Mutating a nanobody against a sigma-70 region 4 domain protein

The target was an RNA polymerase sigma-70 region 4 domain-containing protein from Bacillaceae.

Target sequence: MVQGTMSAFEYFVKQLDYQVQTLEMILSMKEEGKSVEEISEFVGVSPTEVNKARPKHLEVAKEDLNRYQRRLKRGL

Starting nanobody, numbered sequentially along the chain: EVQLVESGGGVVQPGGSLRLSCAASGSLSSSPRMAWYRQAPGKQRELVALILPDGRSYSADSVKGRFTISRVNAKDTVYLQMNSLRPEDTALYYCYMMSKVGSPHFNYWGQGTLVTVSS

Computed backbone of the complex, before any changes:
């Protein structure tokens, strides 16, 4: 997929998938009481991004991802 | 491009053990962060464990003490040792790779390997 031209919609869906997984990693570790610094190092995101992450952001992003992935598969 | 291939899934009794493997192939420029996710029937996919290039690891509370993620960088392979398996661990287990931080076109999923825990 990365080889050759990726459509703008395919790239957008892949970007959203990355965001969803990153948010899940952050929020799972926050729920377990890990420090902002530890999460930042493990996930590879800034402390600001760790502090901003909220469960609602993950819920919305997951819903969007599922919808767009279905569209991508049908448009193949 | 990178391909991830999971293996080691199967049917096992409660209390049993399984070892999952995820082999990465293709053009790897460095040892990436690797993770295991799982998706049980009727549930959303969830993070199980995460491992850094240097071997430091994290496991979700639901599996802590029972599952251990490890890696062998020379083989581009990550493992999930699953002990004391329970029926609720039944799921499709996915390998996930973050080959470059902040660059979504360098993240990859495997096809999944099925683990069924039942008597």
């Amino acid at each position: 997929m990365v080889q050759g031209t990726m459509s703008a919609f395919e790239y957008f869906v892949k970007q959203l998938d990355y965001q969803v997984q990153t948010l899940e990693m952050i929020l799972s570790m926050k729920e377990e009481g890990k420090s902002v610094e530890e999460i930042s190092e493990f996930v590879g995101v800034s402390p600001t991004e760790v502090n901003k992450a909220r469960p609602k952001h993950l819920e919305v992003a997951k819903e969007d991802l599922n919808r767009y992935q279905r569209r991508l598969k049908r448009g193949l | 491009e990178v391909q991830l291939v999971e293996s080691g899934g199967g049917v096992v009794q409660p209390g049993g053990s399984l070892r999952l493997s995820c082999a990465a192939s293709g053009s790897l420029s460095s040892s990436p962060r690797m993770a295991w996710y799982r998706q049980a029937p009727g549930k959303q996919r969830e993070l199980v464990a995460l491992i850094l290039p240097d071997g430091r690891s994290y496991s979700a509370d639901s599996v802590k003490g029972r599952f251990t993620i490890s890696r062998v960088n020379a083989k581009d392979t990550v493992y999930l040792q699953m002990n004391s398996l329970r029926p609720e661990d039944t799921a499709l287990y996915y390998c996930y790779m973050m080959s470059k931080v902040g660059s979504p076109h360098f993240n990859y999923w495997g096809q999944g390997t099925l683990v069924t825990v039942s008597s």

Nothing was measured at the bench: all structures and effects on binding are computed predictions.

1. The first variant was Arg33Lys/Leu52Ile/Asn107Ala. Arg33, in CDR1, had hydrogen-bonded to the backbone of target Glu41 and Phe42 and lain against Phe42 and Val43. Leu52 (CDR2) touched target Phe42, while Asn107 (CDR3) touched target Tyr18 and bonded through its backbone to Lys14. Predicted affinity was lower than for the starting design, which remained the current lead. Ile52 kept its contact and Ala107 met target Asp17 and Tyr18, but Lys33 retained only Val43. Lysine lacks arginine's forked hydrogen-bonding tip, a plausible source of the loss.

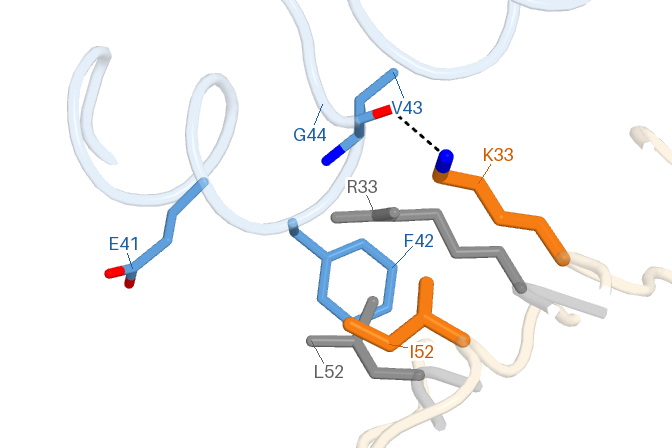
Arg33Lys/Leu52Ile near target Glu41, Phe42 and Val43, with old side chains gray, new ones orange and target residues blue. Here and below, any dashes link polar atoms that lie close in one sampled model; the text follows the consensus of the predictions, so the two can differ.

2. Arg33Pro/Leu50Phe/Ser59Pro changed the same arginine and two CDR2 residues: Leu50, which lay against target Met25 and Phe42, and Ser59, which grazed target Glu32. The result was a large predicted loss, with no reliable placement of the nanobody. Proline cannot donate hydrogen bonds, and two prolines may also have strained the backbone.

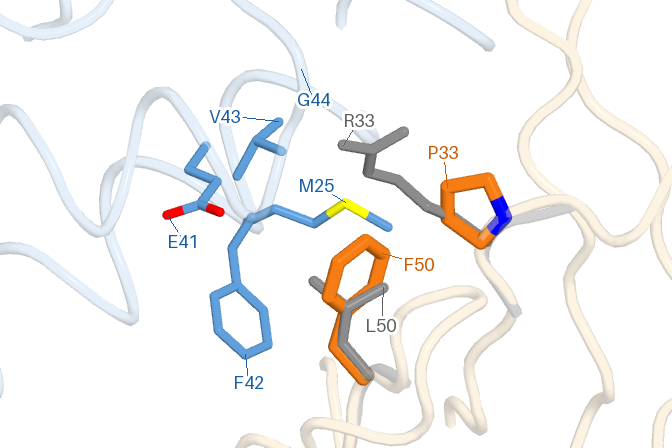
Arg33Pro/Leu50Phe overlaid on the lead's pose, near target Met25, Glu41 and Phe42.

3. In Leu50Trp/Leu52Val/Phe106Tyr, both leucines facing target Phe42 were replaced, along with CDR3's Phe106, which had no consistent contact. Predicted affinity decreased sharply, and the binding mode was uncertain. Tryptophan may have been too bulky for the space beside target Met25.

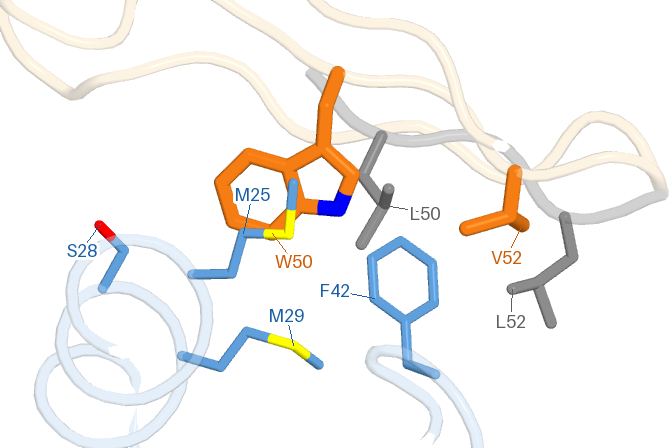
Leu50Trp/Leu52Val with target Met25, Met29 and Phe42.

4. Next came Leu50Val/Arg56Ala/Tyr58Gln/Asn107Trp. In CDR2, Arg56 had formed a salt bridge with target Glu41 and touched Phe42. Tyr58 had rested against target Met29, Glu32, Lys34 and Phe42, hydrogen-bonding to Glu32. The combination was expected to hurt badly, and no dependable complex emerged. Removing a charge pair and much of the cover over target Phe42 was probably too much at once.

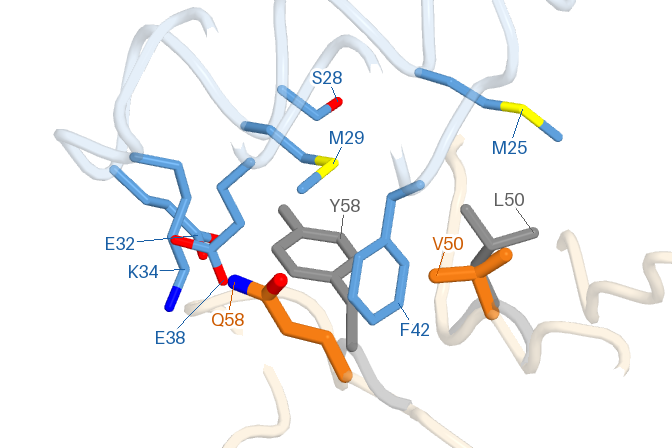
Leu50Val/Tyr58Gln overlaid on the lead's pose, near target Met25, Met29, Glu32 and Phe42.

5. Arg33Ser/Ser59Val/Pro104Lys altered a residue in each CDR, including Pro104, which had sat against target Gln15 and Tyr18. Predicted affinity was far lower, and the pose was unresolved. Serine is probably too short to make Arg33's hydrogen bonds, although the other mutations could also have contributed.

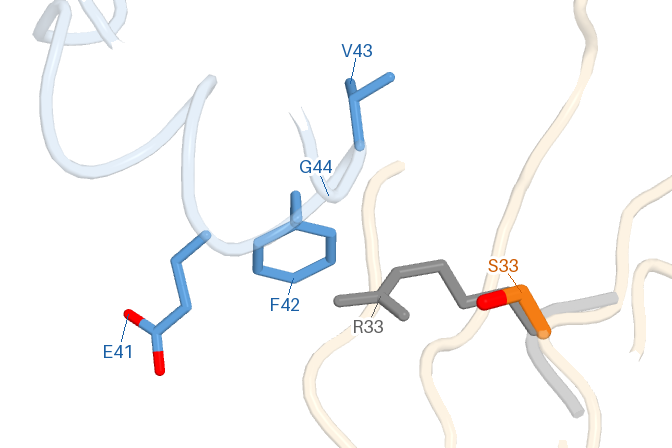
Arg33Ser overlaid on the lead's pose, beside target Glu41, Phe42 and Val43.

6. Leu52Pro/Tyr96Arg/Gly102Phe involved Leu52 and two CDR3 residues. Tyr96 had leaned on target Gln21 and Met25, and the backbone of Gly102 had hydrogen-bonded to target Tyr18. A steep predicted loss followed, without a credible docking. A charge beside methionine may have been unfavorable, and the proline and the lost glycine may have reshaped their loops.

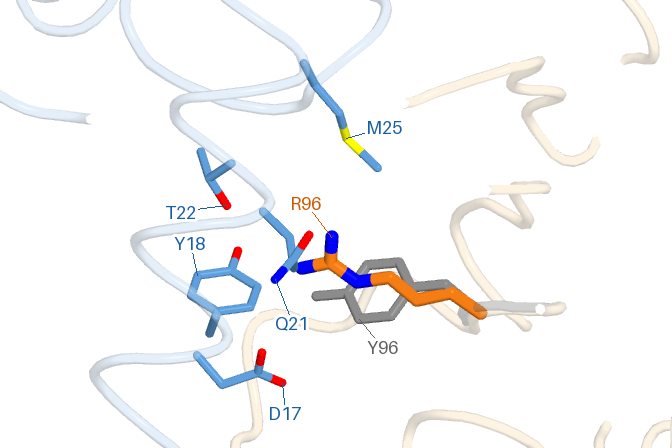
Tyr96Arg overlaid on the lead's pose, near target Tyr18, Gln21 and Met25.

7. Arg33Leu/Leu52Ile/Tyr58Asn replaced three residues that all touched target Phe42. Predicted affinity was essentially unchanged, and the current lead stayed. The nanobody, however, sat differently: Leu33 met target Tyr11 and Phe12, Ile52 met Ala8 and Tyr11, and Asn58 hydrogen-bonded to the backbone of Ala8 and Phe9. The tie therefore did not show that the original site tolerated these mutations.

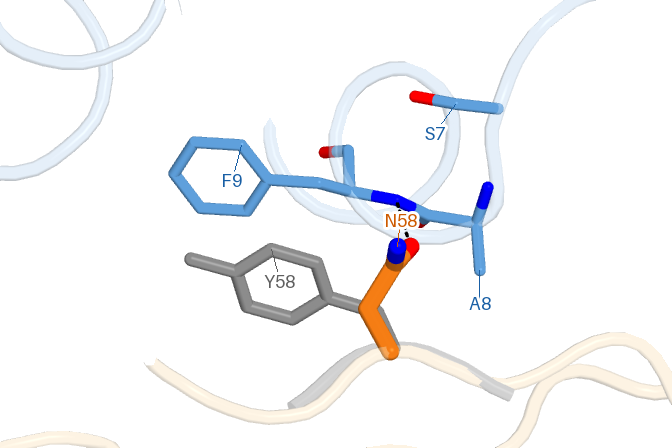
Tyr58Asn near target Ser7, Ala8 and Phe9, with the old binder overlaid on the variant's pose.

8. Val101Asn/Ser103Tyr/Asn107Trp was confined to CDR3. Val101 had touched target Gly44, Ser103 had no stable partner, and Asn107 adjoined target Lys14 and Tyr18. Predicted affinity decreased. The modelled pose was too uncertain to explain why, though tryptophan may have crowded the target helix.

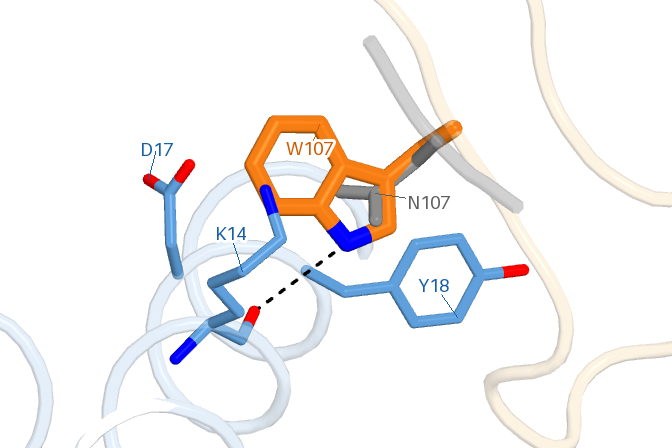
Asn107Trp with target Lys14, Asp17 and Tyr18.

9. Leu52Phe/Ser57Val/Tyr58His changed the CDR2 residues around target Phe42, which Ser57 had only brushed. This was expected to hurt greatly, and the nanobody found no well-defined position. Histidine is shorter and more polar than tyrosine and may have covered the patch poorly, while Phe52 added bulk.

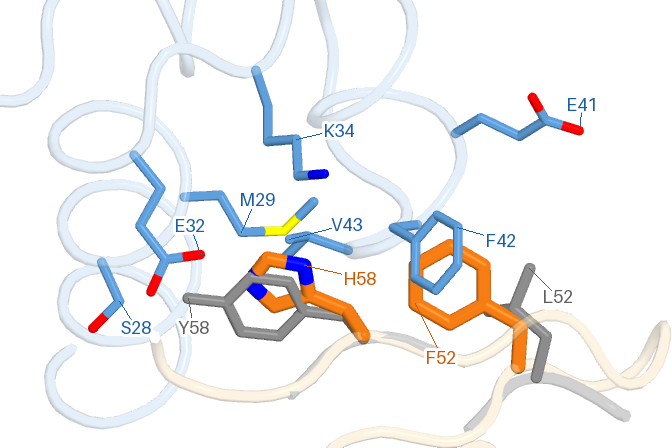
Leu52Phe/Tyr58His overlaid on the lead's pose, near target Met29, Glu32, Lys34 and Phe42.

10. Leu52Ile/Arg56Lys/Asn107Ala revisited two contacts with target Phe42, the salt bridge to Glu41, and the residue beside target Lys14. Predicted affinity increased, and this became the current lead. Ile52 reached target Glu41 as well as Phe42, and Lys56 preserved the salt bridge. Ala107 fitted against target Asp17 and Tyr18, with a hydrogen bond between its backbone and that of Lys14. The binder's Phe106 also gained contact with target Gln15. Variant 1 shared two of these mutations, so the difference lay in keeping Arg33, introducing Lys56, or both.

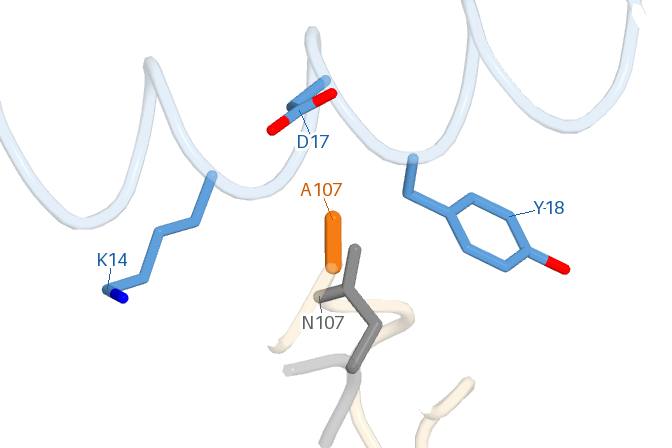
Asn107Ala with target Lys14, Asp17 and Tyr18.

11. Met98Ala shortened a single CDR3 side chain that lay against target Tyr18. Predicted affinity fell a long way. Ala98 still touched that tyrosine, but the binder's Arg33 now also contacted it, having lost target Val43 and its hydrogen bonds to the Glu41 and Phe42 backbone. Methionine therefore seemed to fill space that kept Arg33 in position, an indirect role that its own contacts would not have revealed.

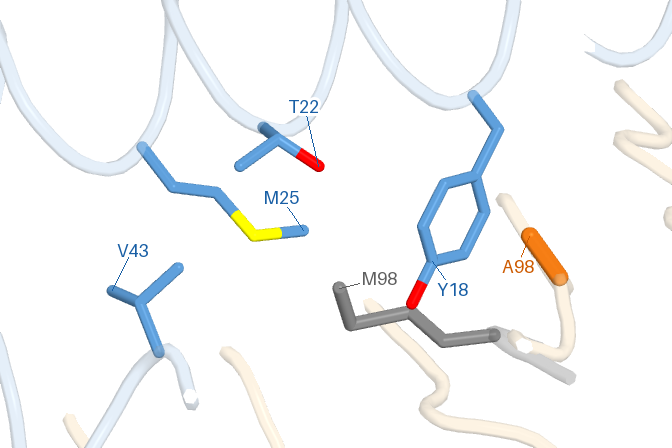
Met98Ala with target Tyr18, Thr22, Met25 and Val43.

12. Arg33Thr/Asp54Ser/Ser59Arg/Tyr96Ser replaced the backbone-binding arginine, a CDR2 aspartate near the like-charged target Glu41, the now unengaged Ser59, and the tyrosine on target Gln21 and Met25. The net effect was a predicted loss. Thr33 and Ser54 had no lasting contacts, Arg59 skimmed target Glu32, and Ser96 hydrogen-bonded to target Gln21. Relieved repulsion and a new salt bridge from framework Arg45 to target Glu24 apparently did not repay the loss of two large interface side chains.

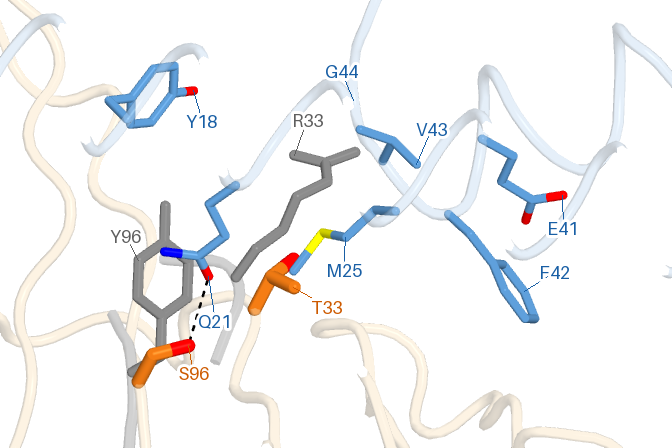
Arg33Thr/Tyr96Ser with target Gln21, Met25, Glu41 and Phe42.

13. Leu50Phe/Ile52Leu/Tyr58Arg/Ser59Leu reworked three CDR2 residues contacting target Phe42, plus the free serine. Predicted affinity was much lower, with no trustworthy pose. Phe50 may have been too large, and Arg58 would have brought positive charge near target Lys34, but neither was tested alone.

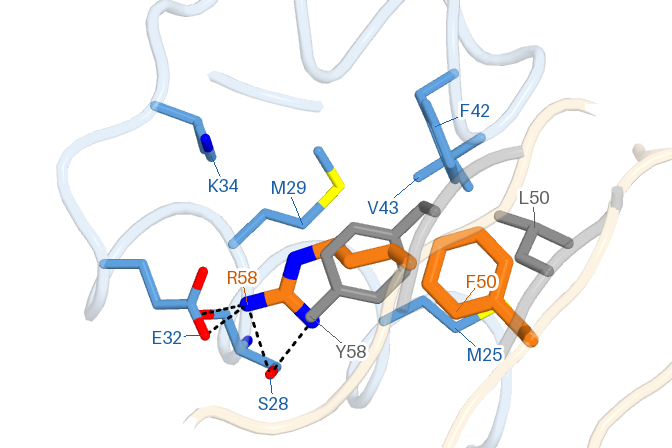
Leu50Phe/Tyr58Arg with target Met25, Glu32, Lys34 and Phe42.

14. Ala35Tyr/Ser57Gly/Ser59Val altered small residues with little or no contact: Ala35 in CDR1 just reached target Met25, and Ser57 just reached Phe42. The predicted loss was severe, and the complex could not be modelled with confidence. A lightly contacting residue may still have little room around it, and tyrosine at 35 possibly collided with its neighbors.

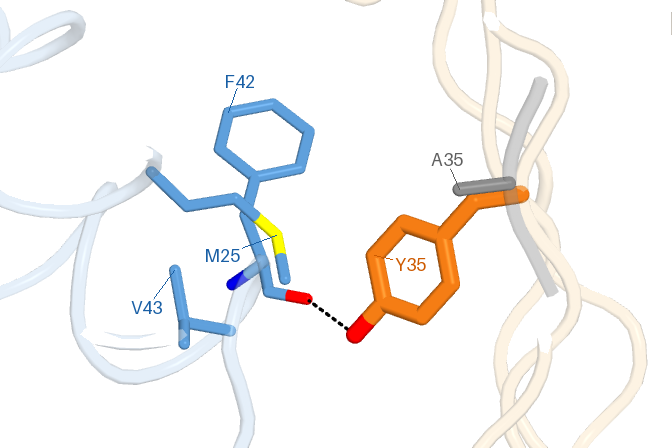
Ala35Tyr with target Met25, Phe42 and Val43.

15. Ile52Val/Tyr96Leu/Phe106Leu/Ala107Leu put aliphatic residues at four contact positions. In the current lead, Phe106 lay along target Tyr11, Lys14 and Gln15, with Ala107 beside Asp17 and Tyr18. These mutations were expected to hurt. Val52 lost target Glu41, Leu96 lost Gln21 and hardly reached Met25, and Leu106 lost Gln15, although Leu107 added Gln21. Thinner packing overall was a likely cause.

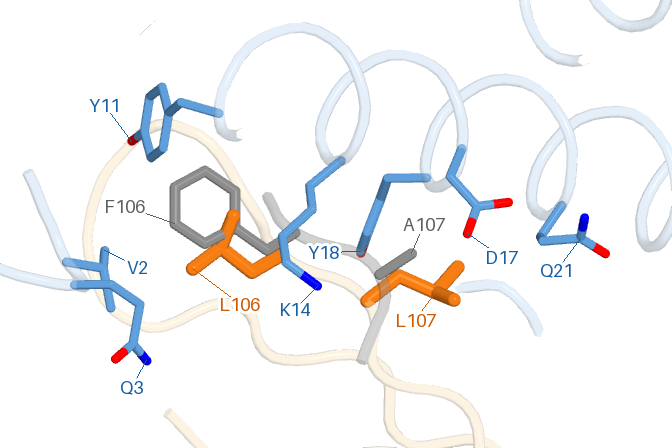
Phe106Leu/Ala107Leu with target Tyr11, Lys14, Asp17, Tyr18 and Gln21.

16. Ile52Phe/Tyr96Trp/Phe106Trp enlarged the residues facing target Phe42, Met25 and Tyr11, respectively. Predicted affinity decreased steeply, and no convincing arrangement was found. Three larger aromatic groups may have overfilled the interface.

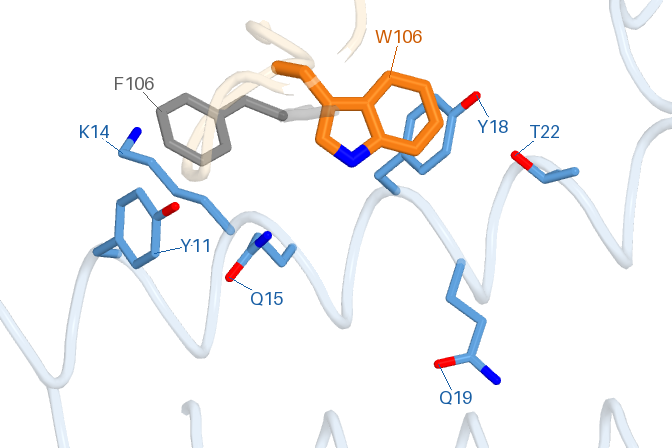
Phe106Trp overlaid on the lead's pose, near target Tyr11, Lys14, Gln15 and Tyr18.

17. Ser57Thr added a methyl group to a CDR2 residue at the edge of target Phe42. It gave a predicted gain and became the current lead. Thr57 touched Phe42 just as lightly, so the contacts did not explain the result. Threonine's preference for extended backbone shapes might have steadied the strand between Lys56 and Tyr58.

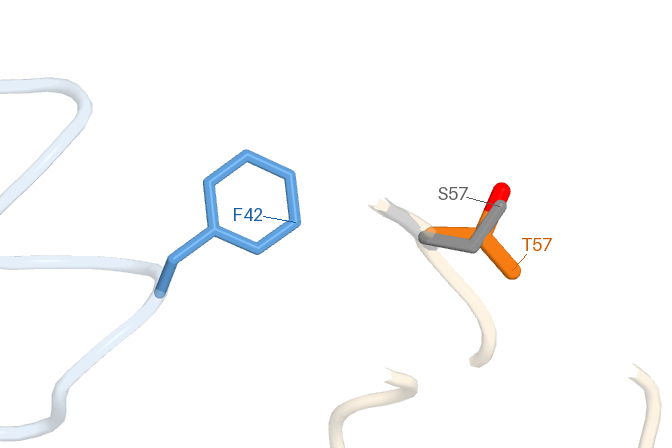
Ser57Thr beside target Phe42.

18. Leu28Val/Val101Glu/Pro104Val/Phe106Val combined one CDR1 mutation with three in CDR3. In the current lead, Leu28 and Val101 had no persistent contacts, Pro104 touched target Gln15, and Phe106 touched Tyr11, Lys14 and Gln15. Predicted affinity was much higher, and the variant took the lead. Glu101 lay against target Tyr11 and hydrogen-bonded to it, Val104 spanned Tyr11 and Gln15, and Val106 kept the phenylalanine's partners. Val28 remained unengaged, while the binder's Glu1 and Tyr108 picked up target Met6 and Lys14, respectively. CDR3 seemed to fit more closely around target Tyr11, though no single mutation could be credited.

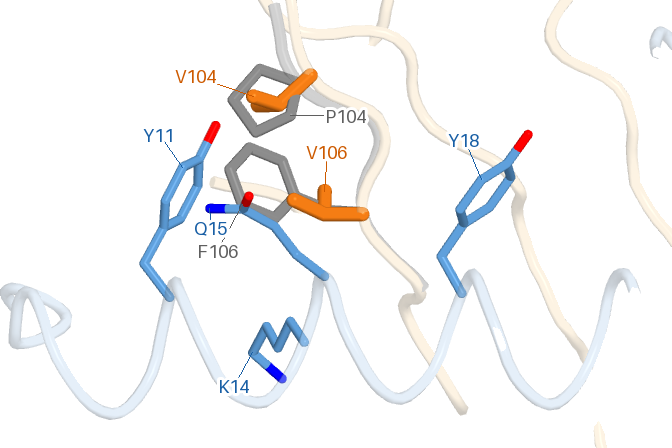
Pro104Val/Phe106Val with target Tyr11, Lys14, Gln15 and Tyr18.

Variant 18 was the best design overall, with a confidently modelled interface and a predicted affinity far above that of the start. It carried Leu28Val/Leu52Ile/Arg56Lys/Ser57Thr/Val101Glu/Pro104Val/Phe106Val/Asn107Ala.

Final sequence: EVQLVESGGGVVQPGGSLRLSCAASGSVSSSPRMAWYRQAPGKQRELVALIIPDGKTYSADSVKGRFTISRVNAKDTVYLQMNSLRPEDTALYYCYMMSKEGSVHVAYWGQGTLVTVSS

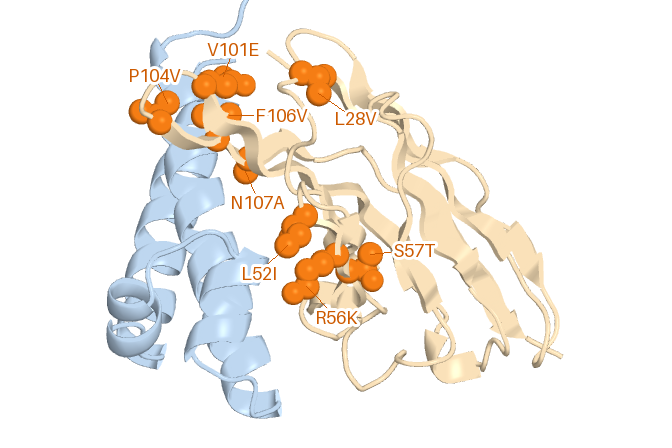
The whole final complex, with the target pale blue, the nanobody pale orange and side chains that differ from the start as orange spheres.

For this target, the predictions favored close cover of the hydrophobic patch formed by Met25, Met29 and Phe42. The binder supplied it with medium-sized aliphatic side chains at 50 and 52 and tyrosines at 58 and 96, while threonine was preferred to serine at 57. Around that patch, the favored polar contacts were Arg33 to the backbone of target Glu41 and Phe42, a positive residue at 56 for target Glu41, and the Tyr58 hydroxyl for target Glu32. Met98 appeared important both for covering target Tyr18 and for positioning Arg33.

Along the target helix running from Tyr11 to Tyr18, the predictions favored compact side chains, namely Val104, Val106 and Ala107, together with Glu101 as a hydrogen-bond partner for target Tyr11. These arrived in groups, so their individual contributions remained uncertain.

The predictions argued most directly against cutting Met98 back to alanine. Combinations that replaced Arg33 or Tyr58 never brought a predicted gain, and those that altered Leu50 or Tyr96, introduced prolines, or placed new aromatic rings at 35, 52, 106 or 107 all had lower predicted affinity.